The target is an ArsR family transcriptional regulator from a Candidatus Woesearchaeota archaeon.

Target sequence: MSKISEEKITKIKEEILSVLYEKSPKALFTKNIADLVIRDITFTQKLLLELEKKNLVSQVSKNSKGQDYLARKRWKLNPKVYSTYQKLV

Starting antibody Fv, numbered sequentially along each chain: VH: EVQLVESGGGLVQPGGSLRLSCAASGFILIIYSIHWVRQAPGKGLEWVASIFPQTDDTYYADSVKGRFTISADTSKNTAYLQMNSLRAEDTAVYYCARDNLSPSGGDNVRLQYWGQGTLVTVSS VL: DIQMTQSPSSLSASVGDRVTITCRASQSIGNYLAWYQQKPGKAPKLLIYSASTLQSGVPSRFSGSRSGTDFTLTISSLQPEDFATYYCQQAYRGTFPYTFGQGTKVEIK

Structure prediction before any mutation:
């Protein structure tokens, strides 16, 4: 796999955040995010984990019955990030 | 284009107060961390304070703890440094700087973008 | 607190020289070290992060390396625009305070 520049990775991360804002309040599966940013699923999941470590996004780990949703991960913006986008975007 | 613009520096007497601003453009502040770094005339760089606006976590150098307060107004895309009880040794150019969205959390405090600096002079 | 001991404090060199600058951390910091260049009246410029990774847009004559707690910035062939002061900075896993070395001034011989 070819290396992607740090500047490109940053832009893709910002695009992921924008997509999550645009589709809120719906939490998106990793595959849906990957399709929207036109990247492979594995790479997209890596970036989402990095964004989670920076407190920008969260996994939705439970279904509507409160059970852990372990097979596929869904993602949303953290509330403060979402409200900031509302005021600035 | 990513820009950071500091303002609010000036001449102040010992014991006085100043509030520095760091206006961000070209990026949304909530996404990144903001750091204040100062440089006394003819001296090296000294980290002063950091804020992670996502969580409002703040950190300070021991030399400024209890006197300085870093904050961010994410709705105005601006960070601040409130400096109280100023001393002659606080005389410096104050820079604000932004980290990067790095591939790993271990290098998230590498400072790629810096403002031009604002001079604070503490003198009687 | 992690102390960064930078050496030398200054050096004189000619265009074309190979220049090395070192920083020693007082404890293990892994690869969490950055190098900055600063010219008079300007903000610092990031050169290298994660000890050895070149920042985008920085010339390839700059390189960084690590051996334990010893870190080295190398300029393979000094250019006129490289006369500046250089700082290392530790950023160990977000551990505060972040500390800078005291700087190395590279001057024209």
């Amino acid at each position: 796999m070819s290396k992607i520049s740090e500047e490109k990775i940053t832009k893709i991360k910002e695009e992921i955040l924008s997509v999550l804002y645009e589709k809120s309040p719906k939490a998106l599966f990793t595959k849906n995010i990957a399709d929207l940013v036109i990247r492979d699923i594995t790479f997209t999941q890596k970036l989402l984990l990095e964004l989670e470590k920076k407190n920008l996004v969260s996994q939705v780990s439970k279904n509507s019955k409160g059970q852990d949703y372990l097979a596929r991960k869904r993602w949303k913006l953290n509330p403060k990030v979402y409200s900031t986008y509302q005021k600035l975007v | 284009e990513v820009q950071l613009v500091e303002s609010g520096g000036g001449l102040v007497q010992p014991g006085g107060s100043l509030r520095l601003s760091c206006a961000a453009s070209g990026f949304i502040l909530i996404i990144y961390s903001i750091h204040w770094v100062r440089q006394a005339p003819g001296k090296g760089l000294e980290w002063v304070a950091s804020i992670f606006p996502q969580t409002d976590d703040t950190y300070y150098a021991d030399s400024v703890k209890g006197r300085f307060t870093i904050s961010a107004d994410t709705s105005k895309n601006t960070a601040y440094l409130q400096m109280n009880s100023l001393r002659a040794e606080d005389t410096a150019v104050y820079y604000c700087a932004r980290d990067n969205l790095s591939p790993s959390g271990g290098d998230n405090v590498r400072l790629q973008y810096w403002g031009q600096g604002t001079l604070v002079t503490v003198s009687s | 607190d992690i102390q960064m001991t930078q050496s030398p404090s200054s050096l004189s060199a000619s265009v074309g020289d190979r220049v090395t600058i070192t920083c020693r951390a007082s404890q293990s910091i892994g690869n969490y070290l950055a190098w900055y260049q600063q010219k008079p009246g300007k903000a610092p410029k990031l050169l290298i992060y994660s000890a050895s990774t070149l920042q985008s847009g920085v010339p390839s004559r700059f390189s960084g390396s690590r051996s334990g707690t010893d870190f080295t910035l190398t300029i393979s062939s000094l250019q006129p625009e490289d006369f500046a002061t250089y700082y290392c900075q530790q950023a160990y896993r977000g551990t505060f305070p972040y500390t800078f070395g005291q700087g190395t001034k590279v001057e024209i011989k």

All structures and binding changes here are computed predictions, and none is confirmed by measurement.

What does heavy L101A do to the starting design?

Prediction: It binds far worse. In the parent, the best design so far, this CDR-H3 leucine rests against target Thr10 and Lys13. Alanine yields no reliable model of the complex, suggesting that the larger side chain helps seat the loop.

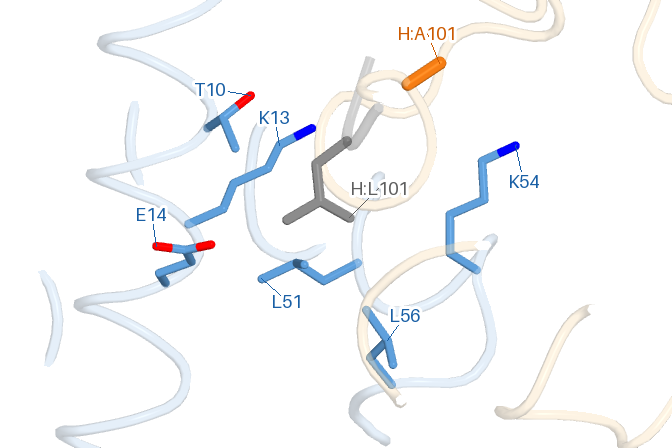
Heavy L101A near target Thr10 and Lys13, with the old side chain gray, the new one orange and the target blue. These views use one predicted model apiece and draw its polar contacts as dashes; the description keeps to bonds found in a majority of the models.

How does heavy D56N fare in CDR-H2?

Prediction: Binding is much worse. Heavy Asp56 forms a salt bridge with target Lys80. Asparagine has a similar shape but no charge, and the complex cannot be modelled with confidence, so the charge probably matters.

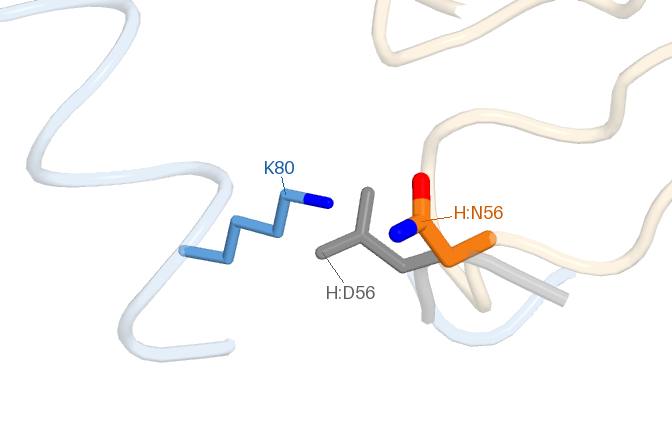
Heavy D56N beside target Lys80.

What about heavy D99G in CDR-H3?

Prediction: This design also binds far worse. Heavy Asp99 only grazes target Lys54, so contacts do not explain why glycine leaves the binding geometry uncertain. Its flexibility may unsettle the loop.

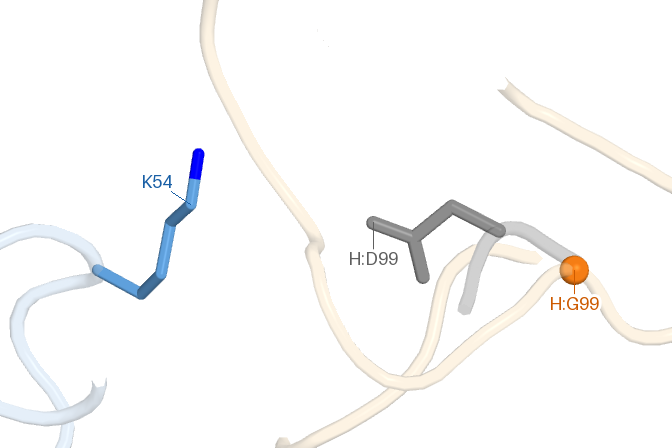
Heavy D99G near target Lys54.

What happens with light S56D in CDR-L2?

Prediction: Binding is about the same. The serine hydrogen-bonds to target Glu7, whereas aspartate, sharing the glutamate's charge, hardly meets it. New packing between heavy Pro103 and target Ile9 may compensate. The parent stays.

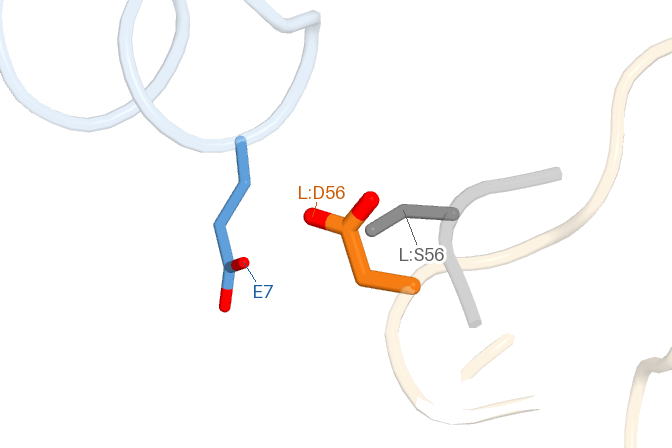
Light S56D beside target Glu7.

How do heavy Q54G, D56G and P103E work together?

Prediction: The design binds worse. Heavy Gly54 swaps packing on target Asn55 and Leu56 for a backbone hydrogen bond to that asparagine, and heavy Gly56 gives up the salt bridge to target Lys80. In CDR-H3, Glu103 brings a like charge near target Glu6. Any of these could contribute.

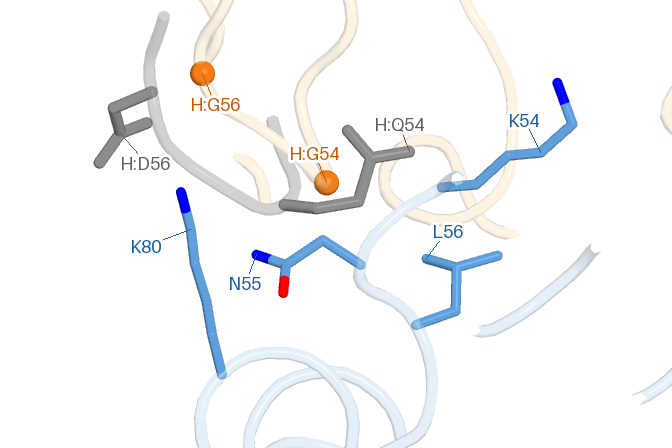
Heavy Q54G and D56G with target Asn55, Leu56 and Lys80.

What comes of heavy I28V, I30L and R110K?

Prediction: Binding is far worse. In CDR-H1, Val28 still lies against target Tyr85, adding Leu88, and heavy Leu30 still covers target Lys80, Val81 and Thr84. In CDR-H3, Lys110 keeps the salt bridge to target Glu6. These conservative replacements do not readily explain the drop, though contacts shift nearby: heavy Ile31 leaves target Tyr85 for Leu56, and heavy Thr74 loses its hydrogen bond to target Thr84.

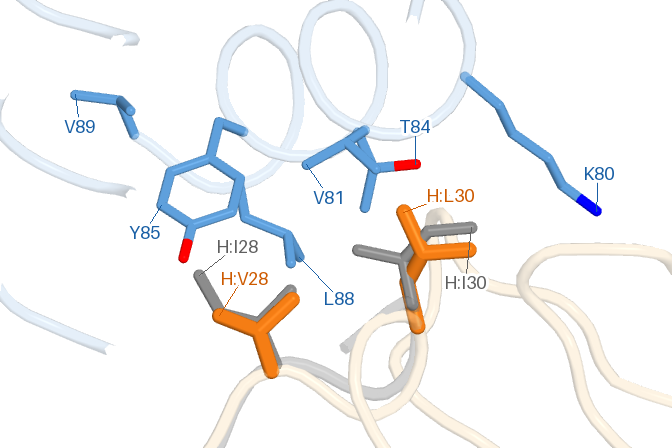
Heavy I30L and I28V against target Lys80, Val81, Thr84, Tyr85 and Leu88.

What is the effect of heavy Y32M with R110L?

Prediction: The pair binds worse. Heavy Tyr32 in CDR-H1 hydrogen-bonds to target Glu14, and heavy Arg110 pairs with target Glu6. Methionine and leucine merely rest against these acids. Leaving carboxylates without polar partners is a plausible cost, though neither replacement can be singled out.

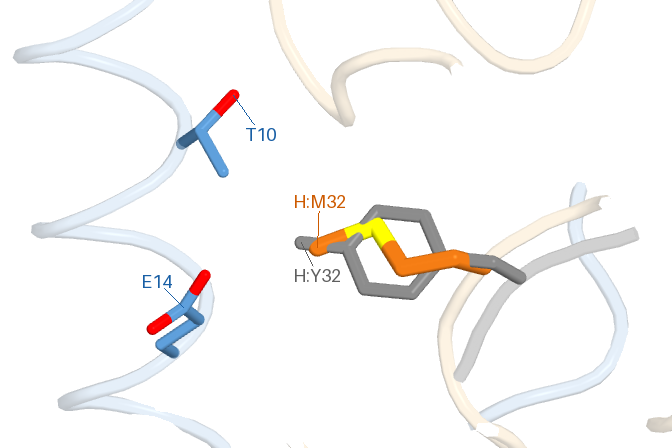
Heavy Y32M near target Thr10 and Glu14.

Where does heavy Q54V lead?

Prediction: It binds better. Valine touches target Asn55 and Leu56 just as glutamine does, while heavy Thr74 loses its packing on target Thr84. No new contact explains the gain, but a compact, less flexible hydrophobic side chain may suit the spot beside the target's leucine. This design becomes the parent.

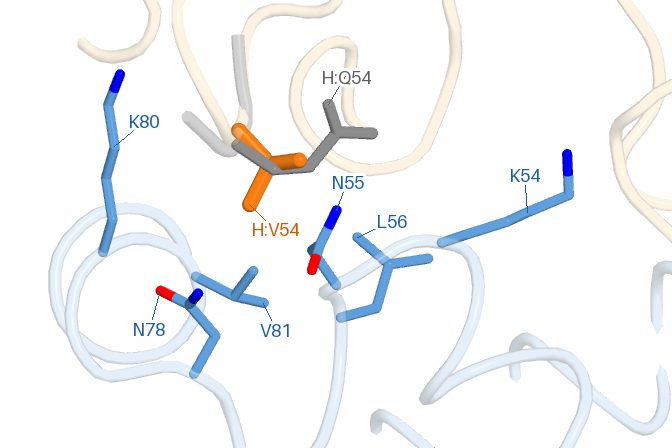
Heavy Q54V beside target Asn55 and Leu56.

What follows from heavy T55N and Q112N?

Prediction: Binding is better. In CDR-H2, the new asparagine keeps threonine's packing on target Asn55 and adds a hydrogen bond, as amides readily do with each other. Position 112 in CDR-H3 only brushes target Glu7 before and after, while heavy Asp107 gains a salt bridge to target Lys54. The new polar contacts may account for the gain, and both replacements carry forward.

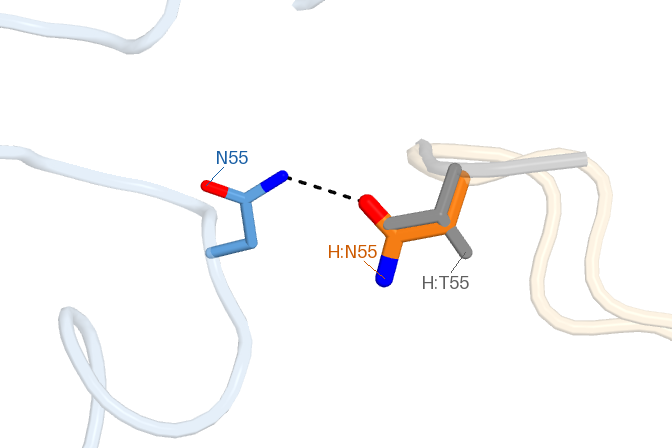
Heavy T55N beside target Asn55.

How do heavy V54E, S104H and R110Y compare with this parent?

Prediction: They bind much worse. Heavy Glu54 abandons target Asn55 and Leu56 for Lys54, heavy His104 skims target Glu50 and Lys53, and heavy Tyr110 cannot make arginine's salt bridge to target Glu6. The polar contacts just gained by heavy Asn55 and Asp107 also vanish, so the damage appears widespread.

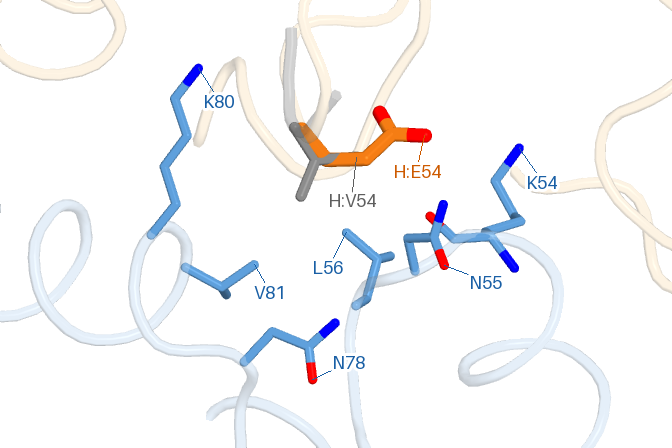
Heavy V54E near target Lys54, Asn55 and Leu56.

What do heavy I30F, V54L and L101V bring?

Prediction: Binding is far worse, with no dependable model of the complex. In the parent, these positions respectively cover the target's Val81 patch, its Asn55 and Leu56, and its Thr10 and Lys13. All remain hydrophobic, so size and branching probably matter at one or more of them.

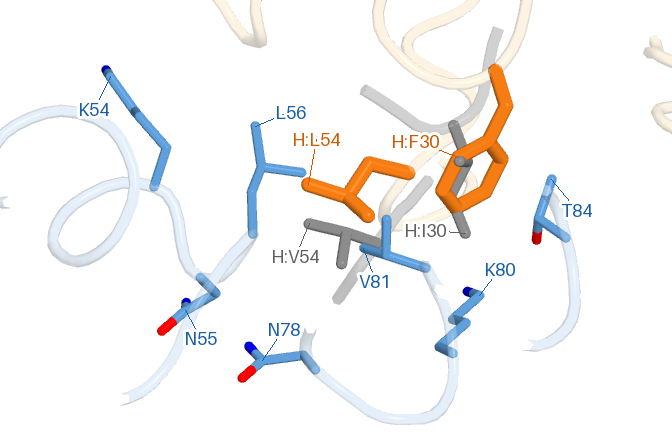
Heavy V54L and I30F near target Asn55, Leu56, Lys80, Val81 and Thr84.

How does heavy L101A behave in the current parent?

Prediction: The design binds worse. Leucine packs against target Thr10 and Lys13 and makes a backbone hydrogen bond to the lysine, while alanine manages only glancing contacts. Heavy Asn100 and Gly105 find new hydrogen bonds, but heavy Asn55 loses its own and heavy Asp107 its salt bridge.

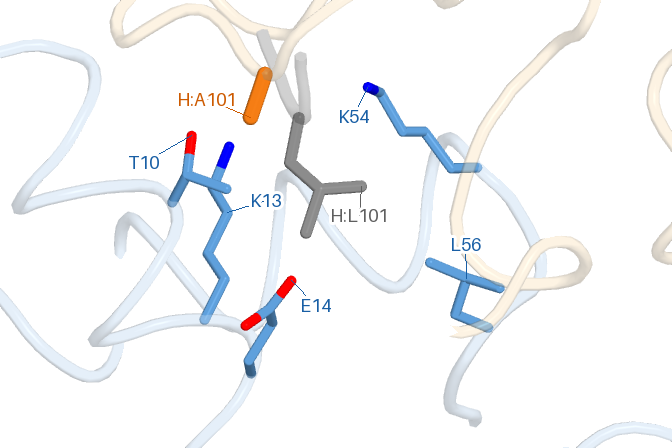
Heavy L101A near target Thr10, Lys13 and Lys54.

What results from heavy I31L, F52Y and D107S?

Prediction: This combination binds better. Heavy Leu31 keeps isoleucine's packing on target Leu17 and Leu56. In CDR-H2, Phe52 has no lasting contact, but tyrosine lies against target Lys54 and hydrogen-bonds to its backbone. Heavy Ser107 gives up the salt bridge to that lysine. The added hydroxyl is a plausible contributor, though it is not tested alone. All three replacements join the parent.

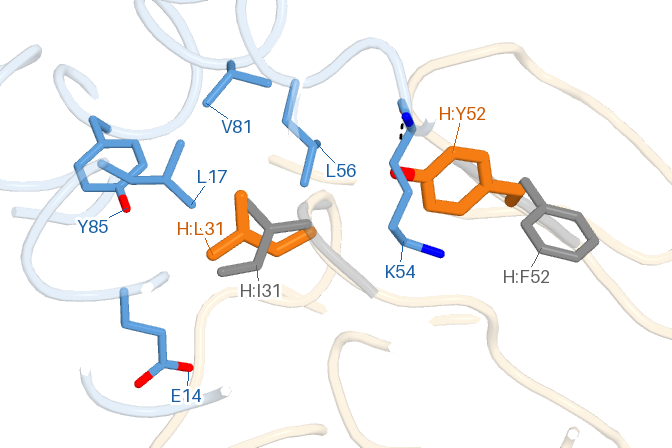
Heavy I31L and F52Y with target Leu17, Lys54 and Leu56.

What does heavy R110S do by itself?

Prediction: Binding barely changes. Serine loses arginine's packing and salt bridge with target Glu6, and light Ser56 lets go of target Glu7, but light Tyr49 gains a hydrogen bond to the target's Glu6 backbone. The salt bridge thus seems dispensable here, a caution against blaming earlier losses on position 110. The parent is kept.

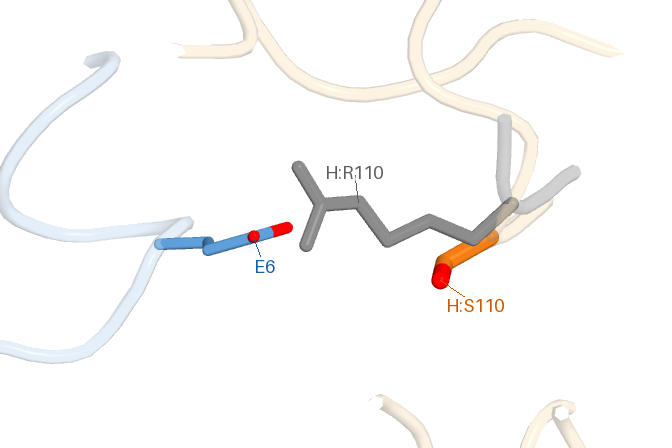
Heavy R110S beside target Glu6.

How does heavy S102L turn out?

Prediction: It binds worse. This CDR-H3 serine scarcely reaches target Lys13 and Lys54, whereas leucine packs against target Glu6 and makes a backbone hydrogen bond to Lys54. However, heavy Asn112 and light Ser56 both lose hydrogen bonds to target Glu7, suggesting that the bulk shifts the fit.

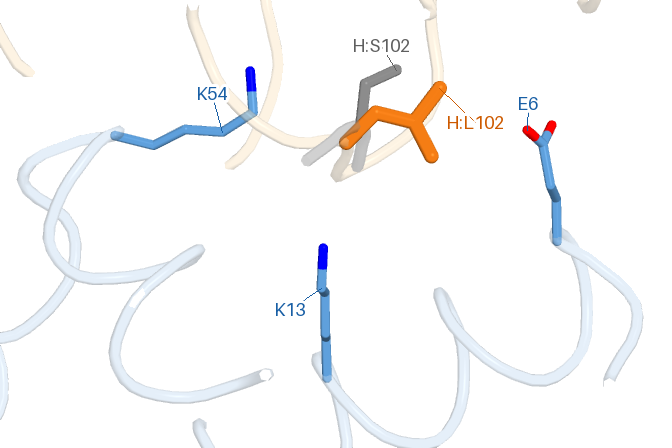
Heavy S102L with target Glu6, Lys13 and Lys54.

What about heavy Y32S and V54Q with light S56R?

Prediction: Binding is much worse, and no trustworthy complex emerges. In the parent, heavy Tyr32 engages target Thr10 and Glu14, heavy Val54 meets target Leu56 and Lys80, and light Ser56 bonds to target Glu7. Serine probably lacks tyrosine's reach, and glutamine undoes an earlier gain, but their shares cannot be separated from the arginine's.

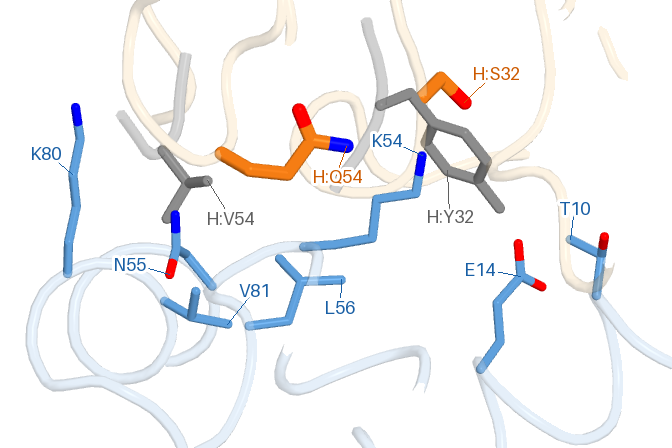
Heavy V54Q and Y32S near target Thr10, Glu14, Leu56 and Lys80.

What does heavy N112Y change?

Prediction: Binding stays roughly level. Asparagine's hydrogen bond to target Glu7 gives way to tyrosine's packing on the same residue, apparently an even trade. The parent remains.

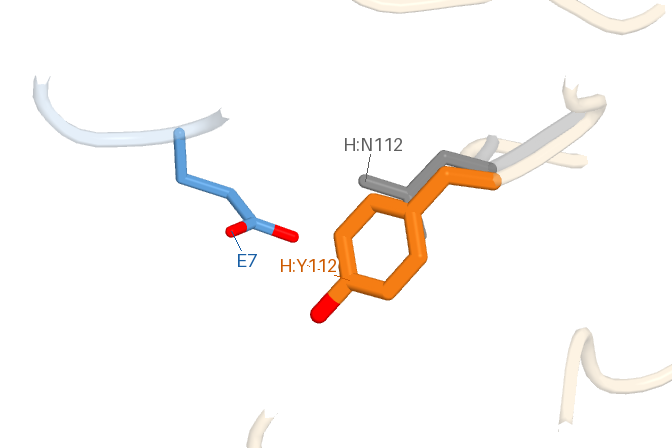
Heavy N112Y beside target Glu7.

How does heavy L101A fare in this setting?

Prediction: It binds worse than the parent. Leucine now packs against target Thr10, Lys13 and Lys54, with backbone hydrogen bonds to the threonine and Lys13. Alanine holds no lasting contact. Heavy Arg110 gains a salt bridge to target Glu7, but heavy Asn112 and light Ser56 lose their bonds to it. Across different parents, the leucine looks like an anchor.

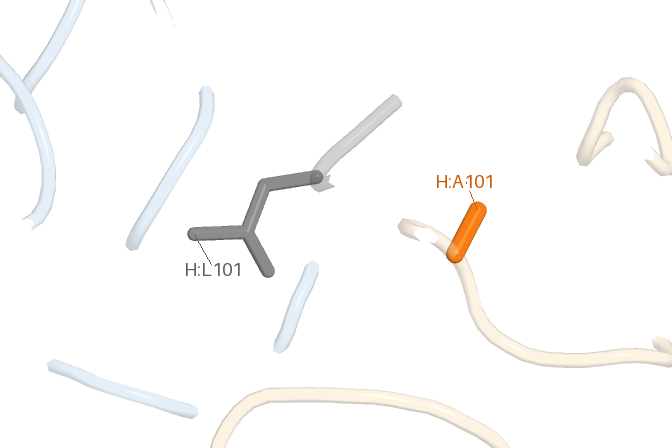
Heavy L101A, with the old binder overlaid on the new pose and no target residue near enough to draw.

The best design carries heavy I31L, F52Y, Q54V, T55N, D107S and Q112N. It is predicted to bind far better than the start, with a confidently modelled interface.

Final sequence: VH: EVQLVESGGGLVQPGGSLRLSCAASGFILILYSIHWVRQAPGKGLEWVASIYPVNDDTYYADSVKGRFTISADTSKNTAYLQMNSLRAEDTAVYYCARDNLSPSGGSNVRLNYWGQGTLVTVSS VL: DIQMTQSPSSLSASVGDRVTITCRASQSIGNYLAWYQQKPGKAPKLLIYSASTLQSGVPSRFSGSRSGTDFTLTISSLQPEDFATYYCQQAYRGTFPYTFGQGTKVEIK

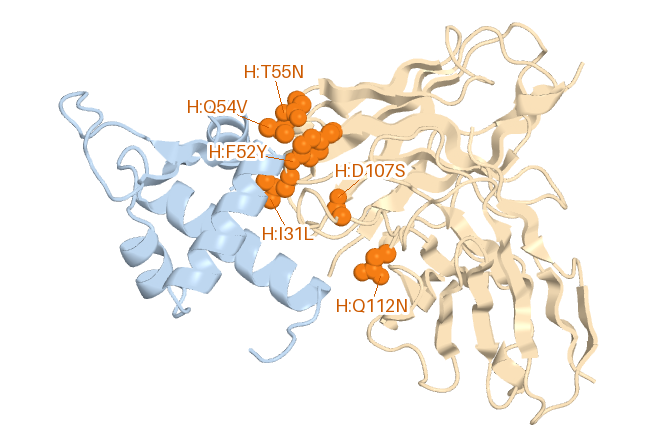
The final complex, with the target pale blue, the binder pale orange and side chains that differ from the start as orange spheres.

For this target, the predictions favor a well-fitted hydrophobic heavy-chain surface: Leu101 against target Thr10 and Lys13, compact Val54 beside target Leu56, and aliphatic residues at 28, 30 and 31 over target Tyr85, Val81 and Leu17. Around it they favor polar partners, with heavy Tyr32 at target Glu14, heavy Tyr52 at the target's Lys54 backbone and heavy Asn55 at target Asn55, although these are only tested in combinations. Heavy Asp56 and Asp99 appear worth keeping, judging from the starting design.

Heavy 110 and 112 and light 56, facing target Glu6 and Glu7, each tolerate a replacement. The predictions argue against shrinking heavy Leu101, neutralizing heavy Asp56, putting glycine at heavy 99, adding bulk at heavy 102, or assuming that similar hydrophobic side chains are interchangeable.